Antibody variants against the protease Prp

A glutamate near the end of a helix marks this site on Prp, a ribosomal processing cysteine protease. Another glutamate lies in the following loop, and the stretch between them offers glycines and exposed backbone. The binder is an antibody Fv, with heavy (HC) and light (LC) chains each numbered sequentially. Every structure and outcome here comes from computation rather than measurement.

Target: MIKAIFHRDEHGDIVSFSLTGHADAGKTGKDIVCAAVSAVSIGAVNGIEGLAGFEPDVIADEVHGGHLQMAIKTAITGEQLHISQILLENLLLELQSIQDQYPDRLTITTKQLEQN

Starting design: VH: EVQLVQSGAEVKKPGSSVKVSCKASGYTFSRSYISWVRQAPGQGLEWMGEIRPSRGFIYYAQKFQGRVTITADESTSTAYMELSSLRSEDTAVYYCARNLEGDRTVLDYWGQGTLVTVSS VL: NFMLTQPHSVSESPGKTVTISCTRSSGSIRSIDVQWYQQRPGSAPTTVIYRNTERLSGVPDRFSGSIDSSSNSASLTISGLKTEDEADYYCQSQDFSSRSHVFGGGTKLTVL

This is the structural model for those sequences.
């Protein structure tokens, strides 16, 4: 089971997401779901850096896998924020599409950020 | 200390190509983009393109699309810019510049420049 | 797509203050970051200001950057002007629609 959590701020902007969990061995379709989630999530992180032009804060467990966190920190311009939101909203849409096909492999939760 | 050291001046004929090198030191080469910027005699600065070495992400200014090739070699911490089909208006000083770590929209350190003269 | 417009030249006396403007042609100046570069005659550019107001390490405090929404411009201000400040100054930003860096045309500062 892959667990995706998105945090939105008071303006409704996605300010962070996290992905946790592994595809366990032995079930048909789990490798496809991990591959799809990895492609769209890594693509969003790369897109923010390449298109919005800033490097988001990223934590990844490359040794064990199954963990990716991304956060948009302060000190970005309005144009950088706008581009980032398009990419993150698209990530959410793509994950929802995956969940619709594999509802027992992926859960998606959206939370209000309680910082500040 | 961040340093960018470029290859020496070149004289080229129209229709040929030039490849300029930029050796980086004093930081982790793979964590920053390297940009290329040129300046024709008596003119302003003109951005040509940039590369993120470890990821191979490459962006070219539209004006140079199809004539410029930007590459990087991580083992030598060196970026390269190759400009083909040279014309006399390509006579300029070519600079490499590091894009700020974590923010590619900012250029923070510059190489010394490489004069390329295109003449028949 | 937008342009950054700078005055062609400015001049001022040693010890005085000079301001160099950089006007965005379309879209808000507040939606982008503006960088400033100094180029002394015969030398490579050096970065002075980034992200509108931040000095690169080693840049004297007499260099400052600002933005003004009402004129849709960024400004480089040099106080306590010295003869060594005589140079060309360029503003720059990112045009996200073309994913390109945009430079202003440059301003020649003369210290008289």
């Amino acid at each position: 089971m892959i667990k995706a959590i998105f945090h939105r701020d008071e303006h409704g902007d996605i300010v962070s997401f996290s992905l946790t969990g592994h595809a366990d061995a032995g079930k048909t379709g789990k490798d496809i779901v991990c591959a799809a989630v990895s492609a769209v999530s890594i693509g969003a992180v790369n897109g923010i850096e390449g298109l919005a032009g800033f490097e988001p804060d990223v934590i990844a467990d490359e040794v064990h896998g199954g963990h990716l966190q991304m956060a948009i920190k302060t000190a970005i311009t309005g144009e950088q924020l706008h581009i980032s939101q398009i990419l993150l909203e698209n990530l959410l849409l793509e994950l929802q599409s995956i969940q619709d096909q594999y509802p027992d492999r992926l859960t998606i939760t959206t939370k209000q950020l309680e910082q500040n | 200390e961040v340093q960018l050291v470029q290859s020496g001046a070149e004289v080229k004929k129209p229709g040929s190509s030039v490849k300029v090198s930029c050796k980086a030191s004093g930081y982790t080469f793979s964590r920053s983009y390297i940009s290329w910027v040129r300046q024709a005699p008596g003119q302003g600065l003109e951005w040509m393109g940039e590369i993120r070495p470890s990821r191979g992400f490459i962006y070219y200014a539209q004006k140079f699309q199809g004539r410029v090739t930007i590459t990087a070699d991580e083992s030598t911490s060196t970026a390269y810019m190759e400009l083909s089909s040279l014309r006399s208006e390509d006579t300029a000083v070519y600079y490499c510049a590091r894009n700020l770590e974590g923010d590619r929209t900012v250029l923070d350190y510059w190489g010394q420049g490489t004069l390329v003269t295109v003449s028949s | 797509n937008f342009m950054l417009t700078q005055p062609h030249s400015v001049s001022e006396s040693p010890g005085k203050t000079v301001t160099i403007s950089c006007t965005r042609s379309s879209g808000s100046i507040r939606s982008i970051d503006v960088q400033w570069y100094q180029q002394r005659p015969g030398s490579a550019p050096t970065t002075v200001i980034y992200r509108n107001t931040e000095r690169l390490s080693g840049v004297p405090d007499r260099f400052s950057g600002s933005i003004d929404s009402s004129s849709n411009s960024a400004s480089l201000t040099i106080s306590g002007l010295k003869t060594e400040d005589e140079a060309d100054y360029y503003c720059q930003s990112q045009d996200f629609s073309s994913r390109s860096h945009v430079f202003g045309g440059g301003t020649k500062l003369t210290v008289l």

That helix glutamate is E49 (residues without a chain label are the target's). In the starting design, our first baseline, HC Y33 hydrogen-bonds to it, while HC R52 forms salt bridges with both E49 and E55. Nearby, LC F96 rests against A52, E79, Q80 and I83.

The first variant is HC R31H + LC I32Q. HC R31, in CDR-H1, forms a salt bridge with E55, and LC I32, in CDR-L1, lies against E79. The verdict: probably a far worse binder. The variant cannot be placed reliably on the target, so its contacts are unknown. Histidine is shorter than arginine and mostly neutral, which could cost the salt bridge, but either swap may be responsible.

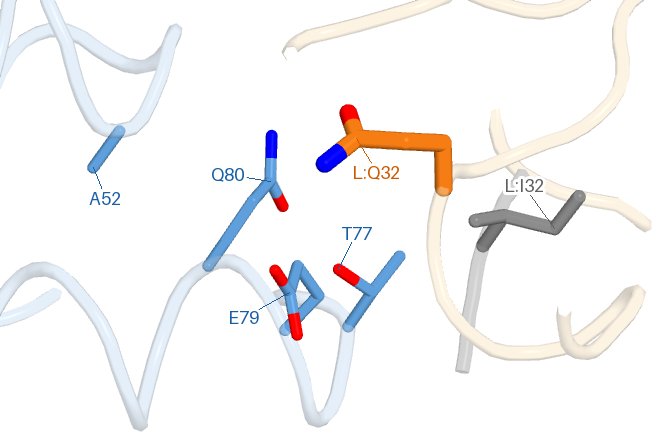
LC I32Q beside A52, T77, E79 and Q80, with the old side chain gray, the new one orange and target residues blue. Throughout, dashed lines are the polar contacts of just the one model drawn; the description keeps to bonds found in a majority of the models.

Next comes LC S31Y + LC I32T. Both original residues touch E79, and the serine's backbone hydrogen-bonds to T77 and the E79 backbone. With these swaps, binding is expected to fall sharply from the baseline. No dependable complex emerges. Tyrosine may crowd this close approach, although threonine's share cannot be separated.

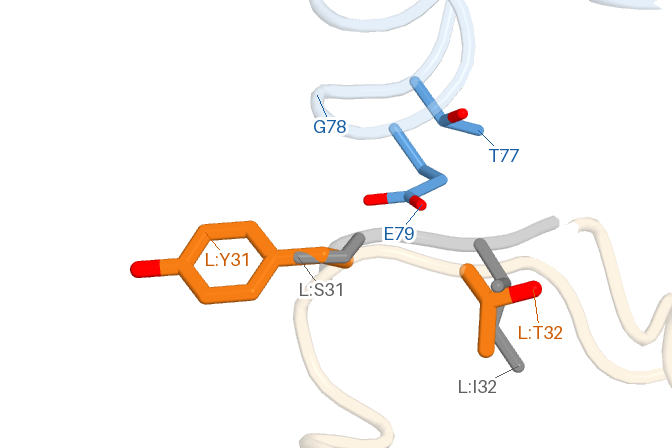
LC S31Y + LC I32T beside T77, G78 and E79.

HC R55S changes a CDR-H2 arginine that hydrogen-bonds to N46. Against the baseline, this variant is predicted to bind far more weakly. Its placement is uncertain. Serine is probably too short to reach N46, and the swap removes positive charge near E49.

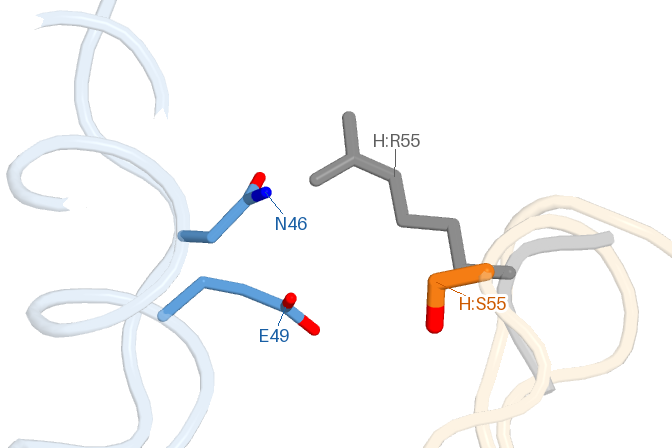
HC R55S laid onto the baseline pose, with N46 and E49.

HC G102Y puts a ring on a CDR-H3 glycine whose backbone hydrogen-bonds to that of E55. Our reading: probably a much worse binder. The model settles on no clear arrangement. Backbone pairing brings the chains close together, likely leaving little room for tyrosine.

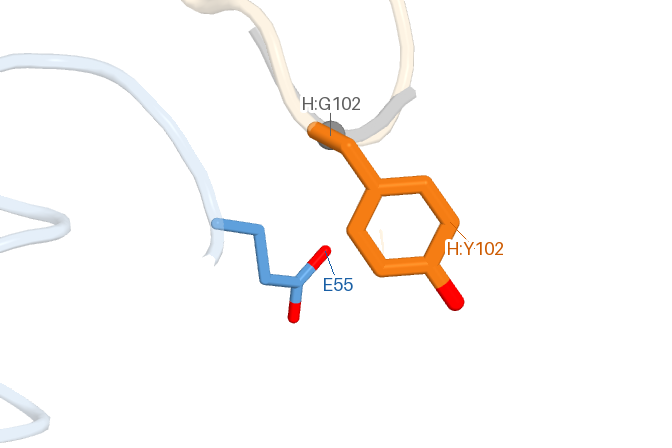
HC G102Y laid onto the baseline pose, with E55.

LC R30G removes a CDR-L1 side chain that has no consistent contact with the target. Once this swap is made, binding is expected to drop far below the baseline. There is no trustworthy pose, and direct contacts do not explain the loss. Glycine might loosen the loop, or the charge might matter at a distance.

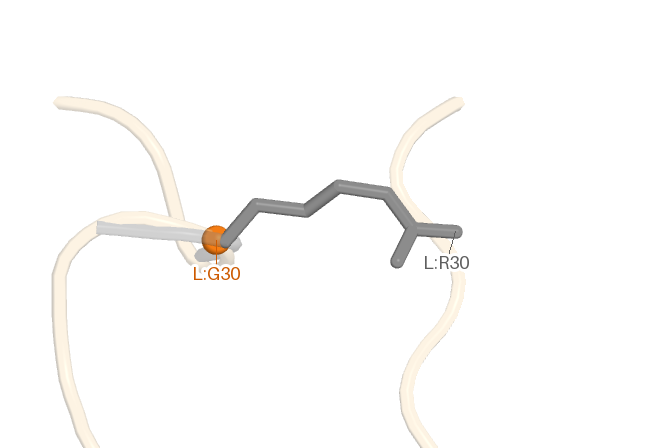
LC R30G laid onto the baseline pose, with no target residue close enough to draw.

HC D103S + LC S31Y changes a CDR-H3 aspartate that grazes G53 and Q80, along with the serine that meets T77 and E79. Compared with the baseline, predicted binding is much weaker. The new contacts cannot be read. Tyrosine at LC position 31 has now appeared in two poor variants, which casts suspicion on its bulk without isolating it.

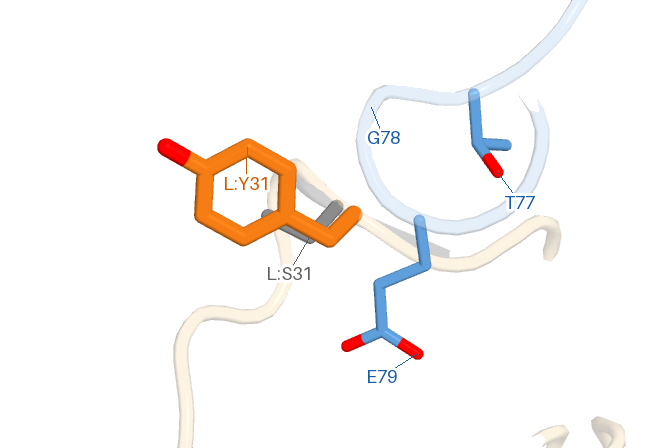
LC S31Y laid onto the baseline pose, with T77, G78 and E79.

HC Y33P + LC S31D replaces the CDR-H1 tyrosine that leans on and hydrogen-bonds to E49, together with that same serine beside E79. This is probably a far worse binder. Its docking is unresolved. Proline lacks the aromatic ring and hydroxyl, while aspartate brings negative charge toward a glutamate, so both could contribute.

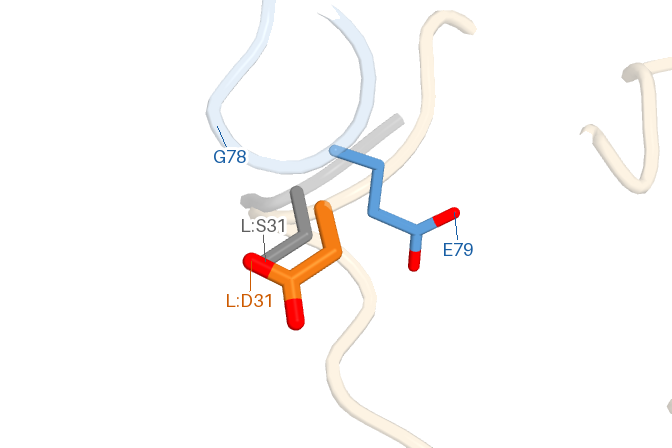
LC S31D laid onto the baseline pose, with G78 and E79.

HC R104E reverses a charge in CDR-H3. The arginine hydrogen-bonds to the backbone of G50 and L51, and lies against G53, pairing with it backbone to backbone. Binding is expected to decrease greatly relative to the baseline. No convincing pose remains. Glutamate cannot donate hydrogen bonds to backbone carbonyls, and this acidic surface probably repels it.

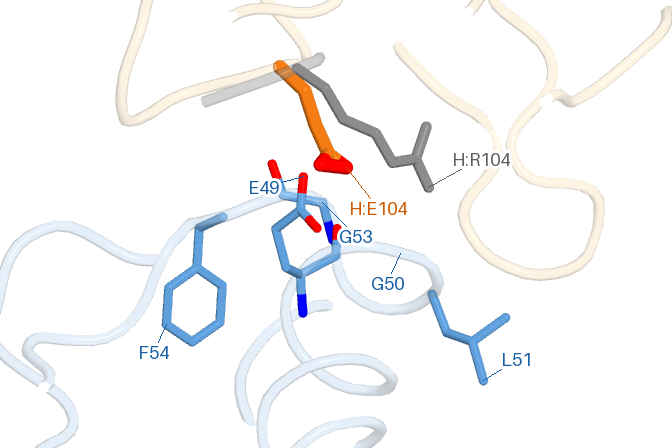
HC R104E laid onto the baseline pose, with E49, G50, L51, G53 and F54.

HC G102A adds just a methyl group to the glycine paired with E55. Set against the baseline, the variant is predicted to bind more weakly, though the loss is smaller than with tyrosine. Its placement is again unreliable. Together, the two swaps suggest that this position needs glycine's small size or its freedom of backbone angles.

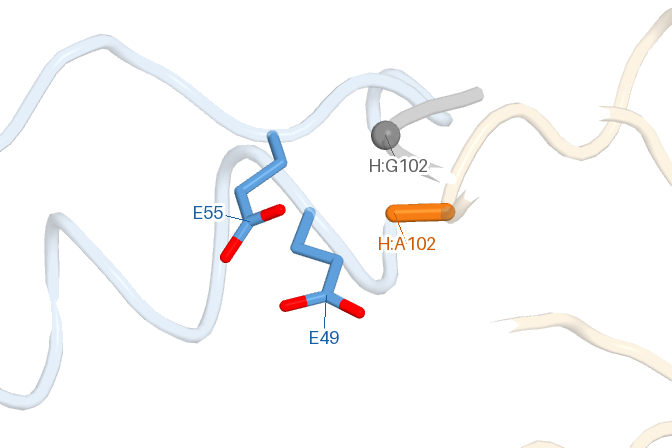
HC G102A beside E49 and E55.

LC R99H alters a CDR-L3 arginine that only brushes L51. The assessment: probably a much worse binder. The complex is poorly defined, and so light a contact hardly explains the result. Arginine's reach or positive charge may be useful at this helix end.

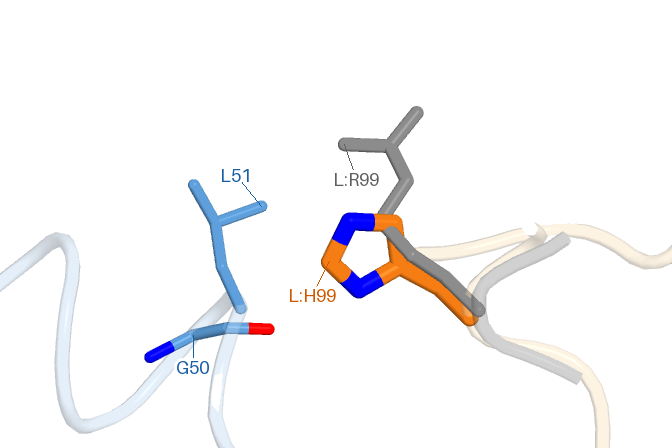
LC R99H laid onto the baseline pose, with G50 and L51.

LC D33F, still made on the starting design, replaces a CDR-L1 aspartate that sits against T77. With this swap, binding is expected to increase over the baseline. The phenylalanine touches I76 as well as T77. A nonpolar ring probably suits these residues better than a carboxylate, which is costly to strip of water. This variant becomes the baseline.

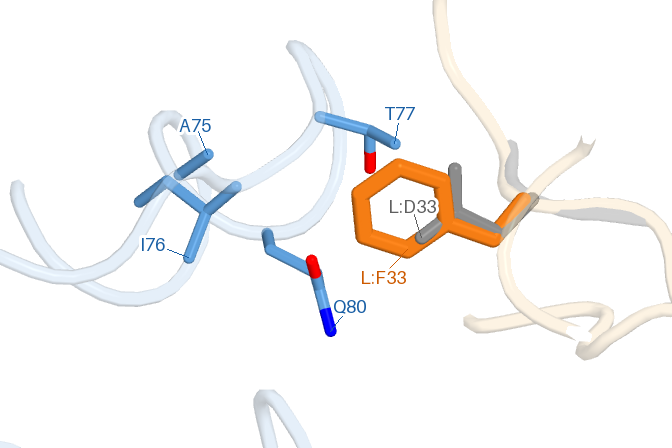
LC D33F beside A75, I76, T77 and Q80.

HC T105S trims a methyl group from a CDR-H3 threonine that, in the new baseline, rests on G53. In this comparison, the variant is predicted to bind far more weakly. No reliable contacts can be assigned. Threonine's branch may fill space over the target glycine or steady the loop, and it stays.

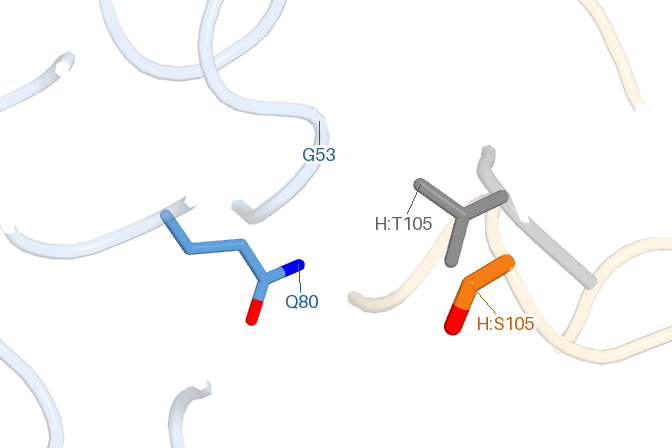
HC T105S beside G53 and Q80.

LC Q94F changes a CDR-L3 glutamine with no persistent target contact. The result: probably a better binder. The phenylalanine makes no lasting contact either. Elsewhere, HC F57 gains packing against E49 as HC Y33 loses it, and hydrogen bonds disappear between HC R104 and the L51 backbone and between LC R99 and the G50 backbone. These shifts do not explain the gain, though the ring might support the loops from within. The baseline now carries LC D33F + LC Q94F.

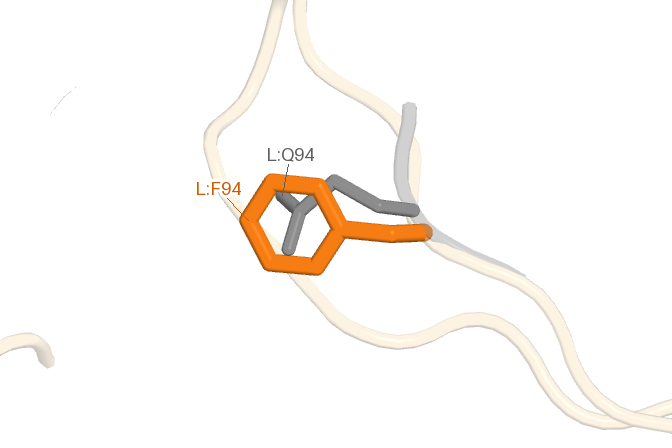
LC Q94F, with no target residue close enough to draw.

HC R104L + LC S31D revisits the arginine that holds G50 and G53 and the serine that holds T77 and E79. Once both swaps are in, binding is expected to decrease from the baseline. Leucine keeps the packing and backbone pairing with G53 but loses the bond to the G50 backbone, which LC R99 picks up. Aspartate keeps the serine's backbone bonds but no longer nestles against E79, and puts a like charge close to it. The lost arginine, the repulsion or both may be at fault, and neither swap is kept.

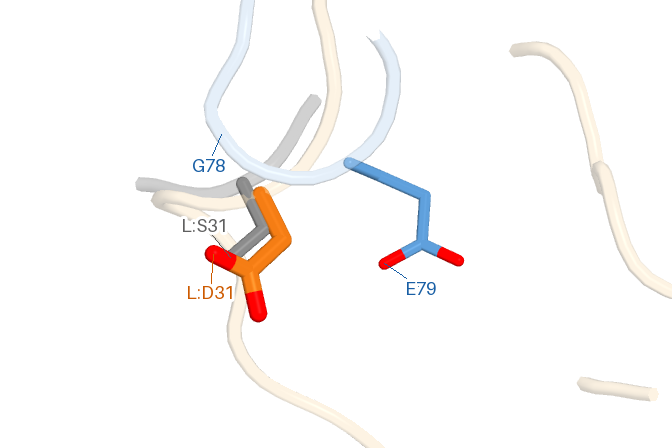
LC S31D beside G78 and E79.

HC Y59F + LC I32A changes a CDR-H2 tyrosine lying over G50 and an isoleucine that now only skims T77 and E79. Versus the baseline, this variant is predicted to bind more tightly. Phenylalanine still covers G50, and alanine lightly touches T77. HC Y33 settles against E49 and HC T105 against G53, while LC R51, in CDR-L2, gains a hydrogen bond to the A75 backbone. LC S31 loses its backbone pairing with E79. The smaller side chains may let the Fv seat differently, but neither can be credited alone. Both are carried forward.

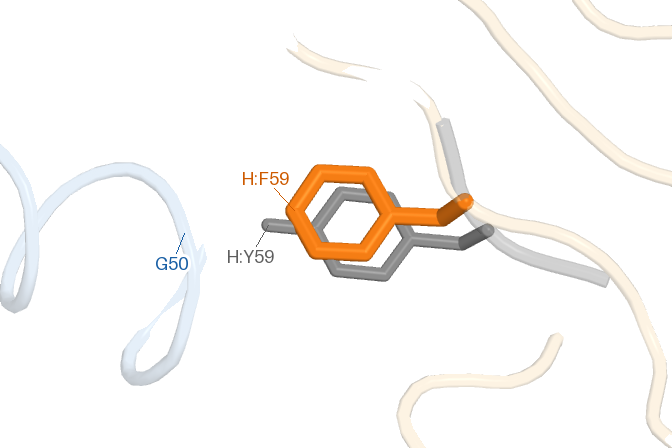
HC Y59F beside G50.

The best design overall is therefore HC Y59F + LC I32A + LC D33F + LC Q94F. It is predicted to bind far better than the start, with moderate confidence in its modelled interface.

Final design: VH: EVQLVQSGAEVKKPGSSVKVSCKASGYTFSRSYISWVRQAPGQGLEWMGEIRPSRGFIFYAQKFQGRVTITADESTSTAYMELSSLRSEDTAVYYCARNLEGDRTVLDYWGQGTLVTVSS VL: NFMLTQPHSVSESPGKTVTISCTRSSGSIRSAFVQWYQQRPGSAPTTVIYRNTERLSGVPDRFSGSIDSSSNSASLTISGLKTEDEADYYCQSFDFSSRSHVFGGGTKLTVL

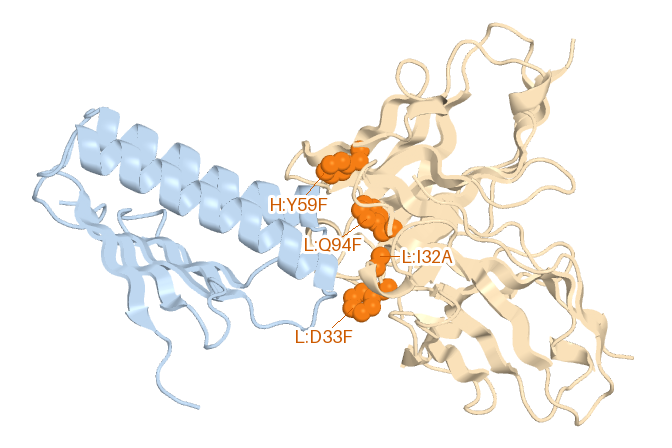
The final complex, with the target pale blue, the binder pale orange and side chains that differ from the start as orange spheres.

The predictions favor a binder that meets the acidic patch with positive charge and hydrogen-bond donors: HC R31 at E55, HC R52 at E49 and E55, HC R55 at N46 and E49, and HC Y33 at E49. Along the exposed backbone, they favor glycine at HC 102, arginine at HC 104 and threonine at HC 105. Aromatic rings supply much of the packing, with HC F57 on N46 and E49, HC F59 on G50, LC F33 on I76 and T77, and LC F96 between A52 and the helix bearing E79, Q80 and I83.

The same predictions argue against acidic swaps near the target's glutamates and against any side chain at HC 102. Small, neutral residues look best at LC 31 and LC 32, although that evidence comes only from paired swaps. Residues with little or no target contact also deserve care, since the models prefer arginine at LC 30 and LC 99 and phenylalanine at LC 94.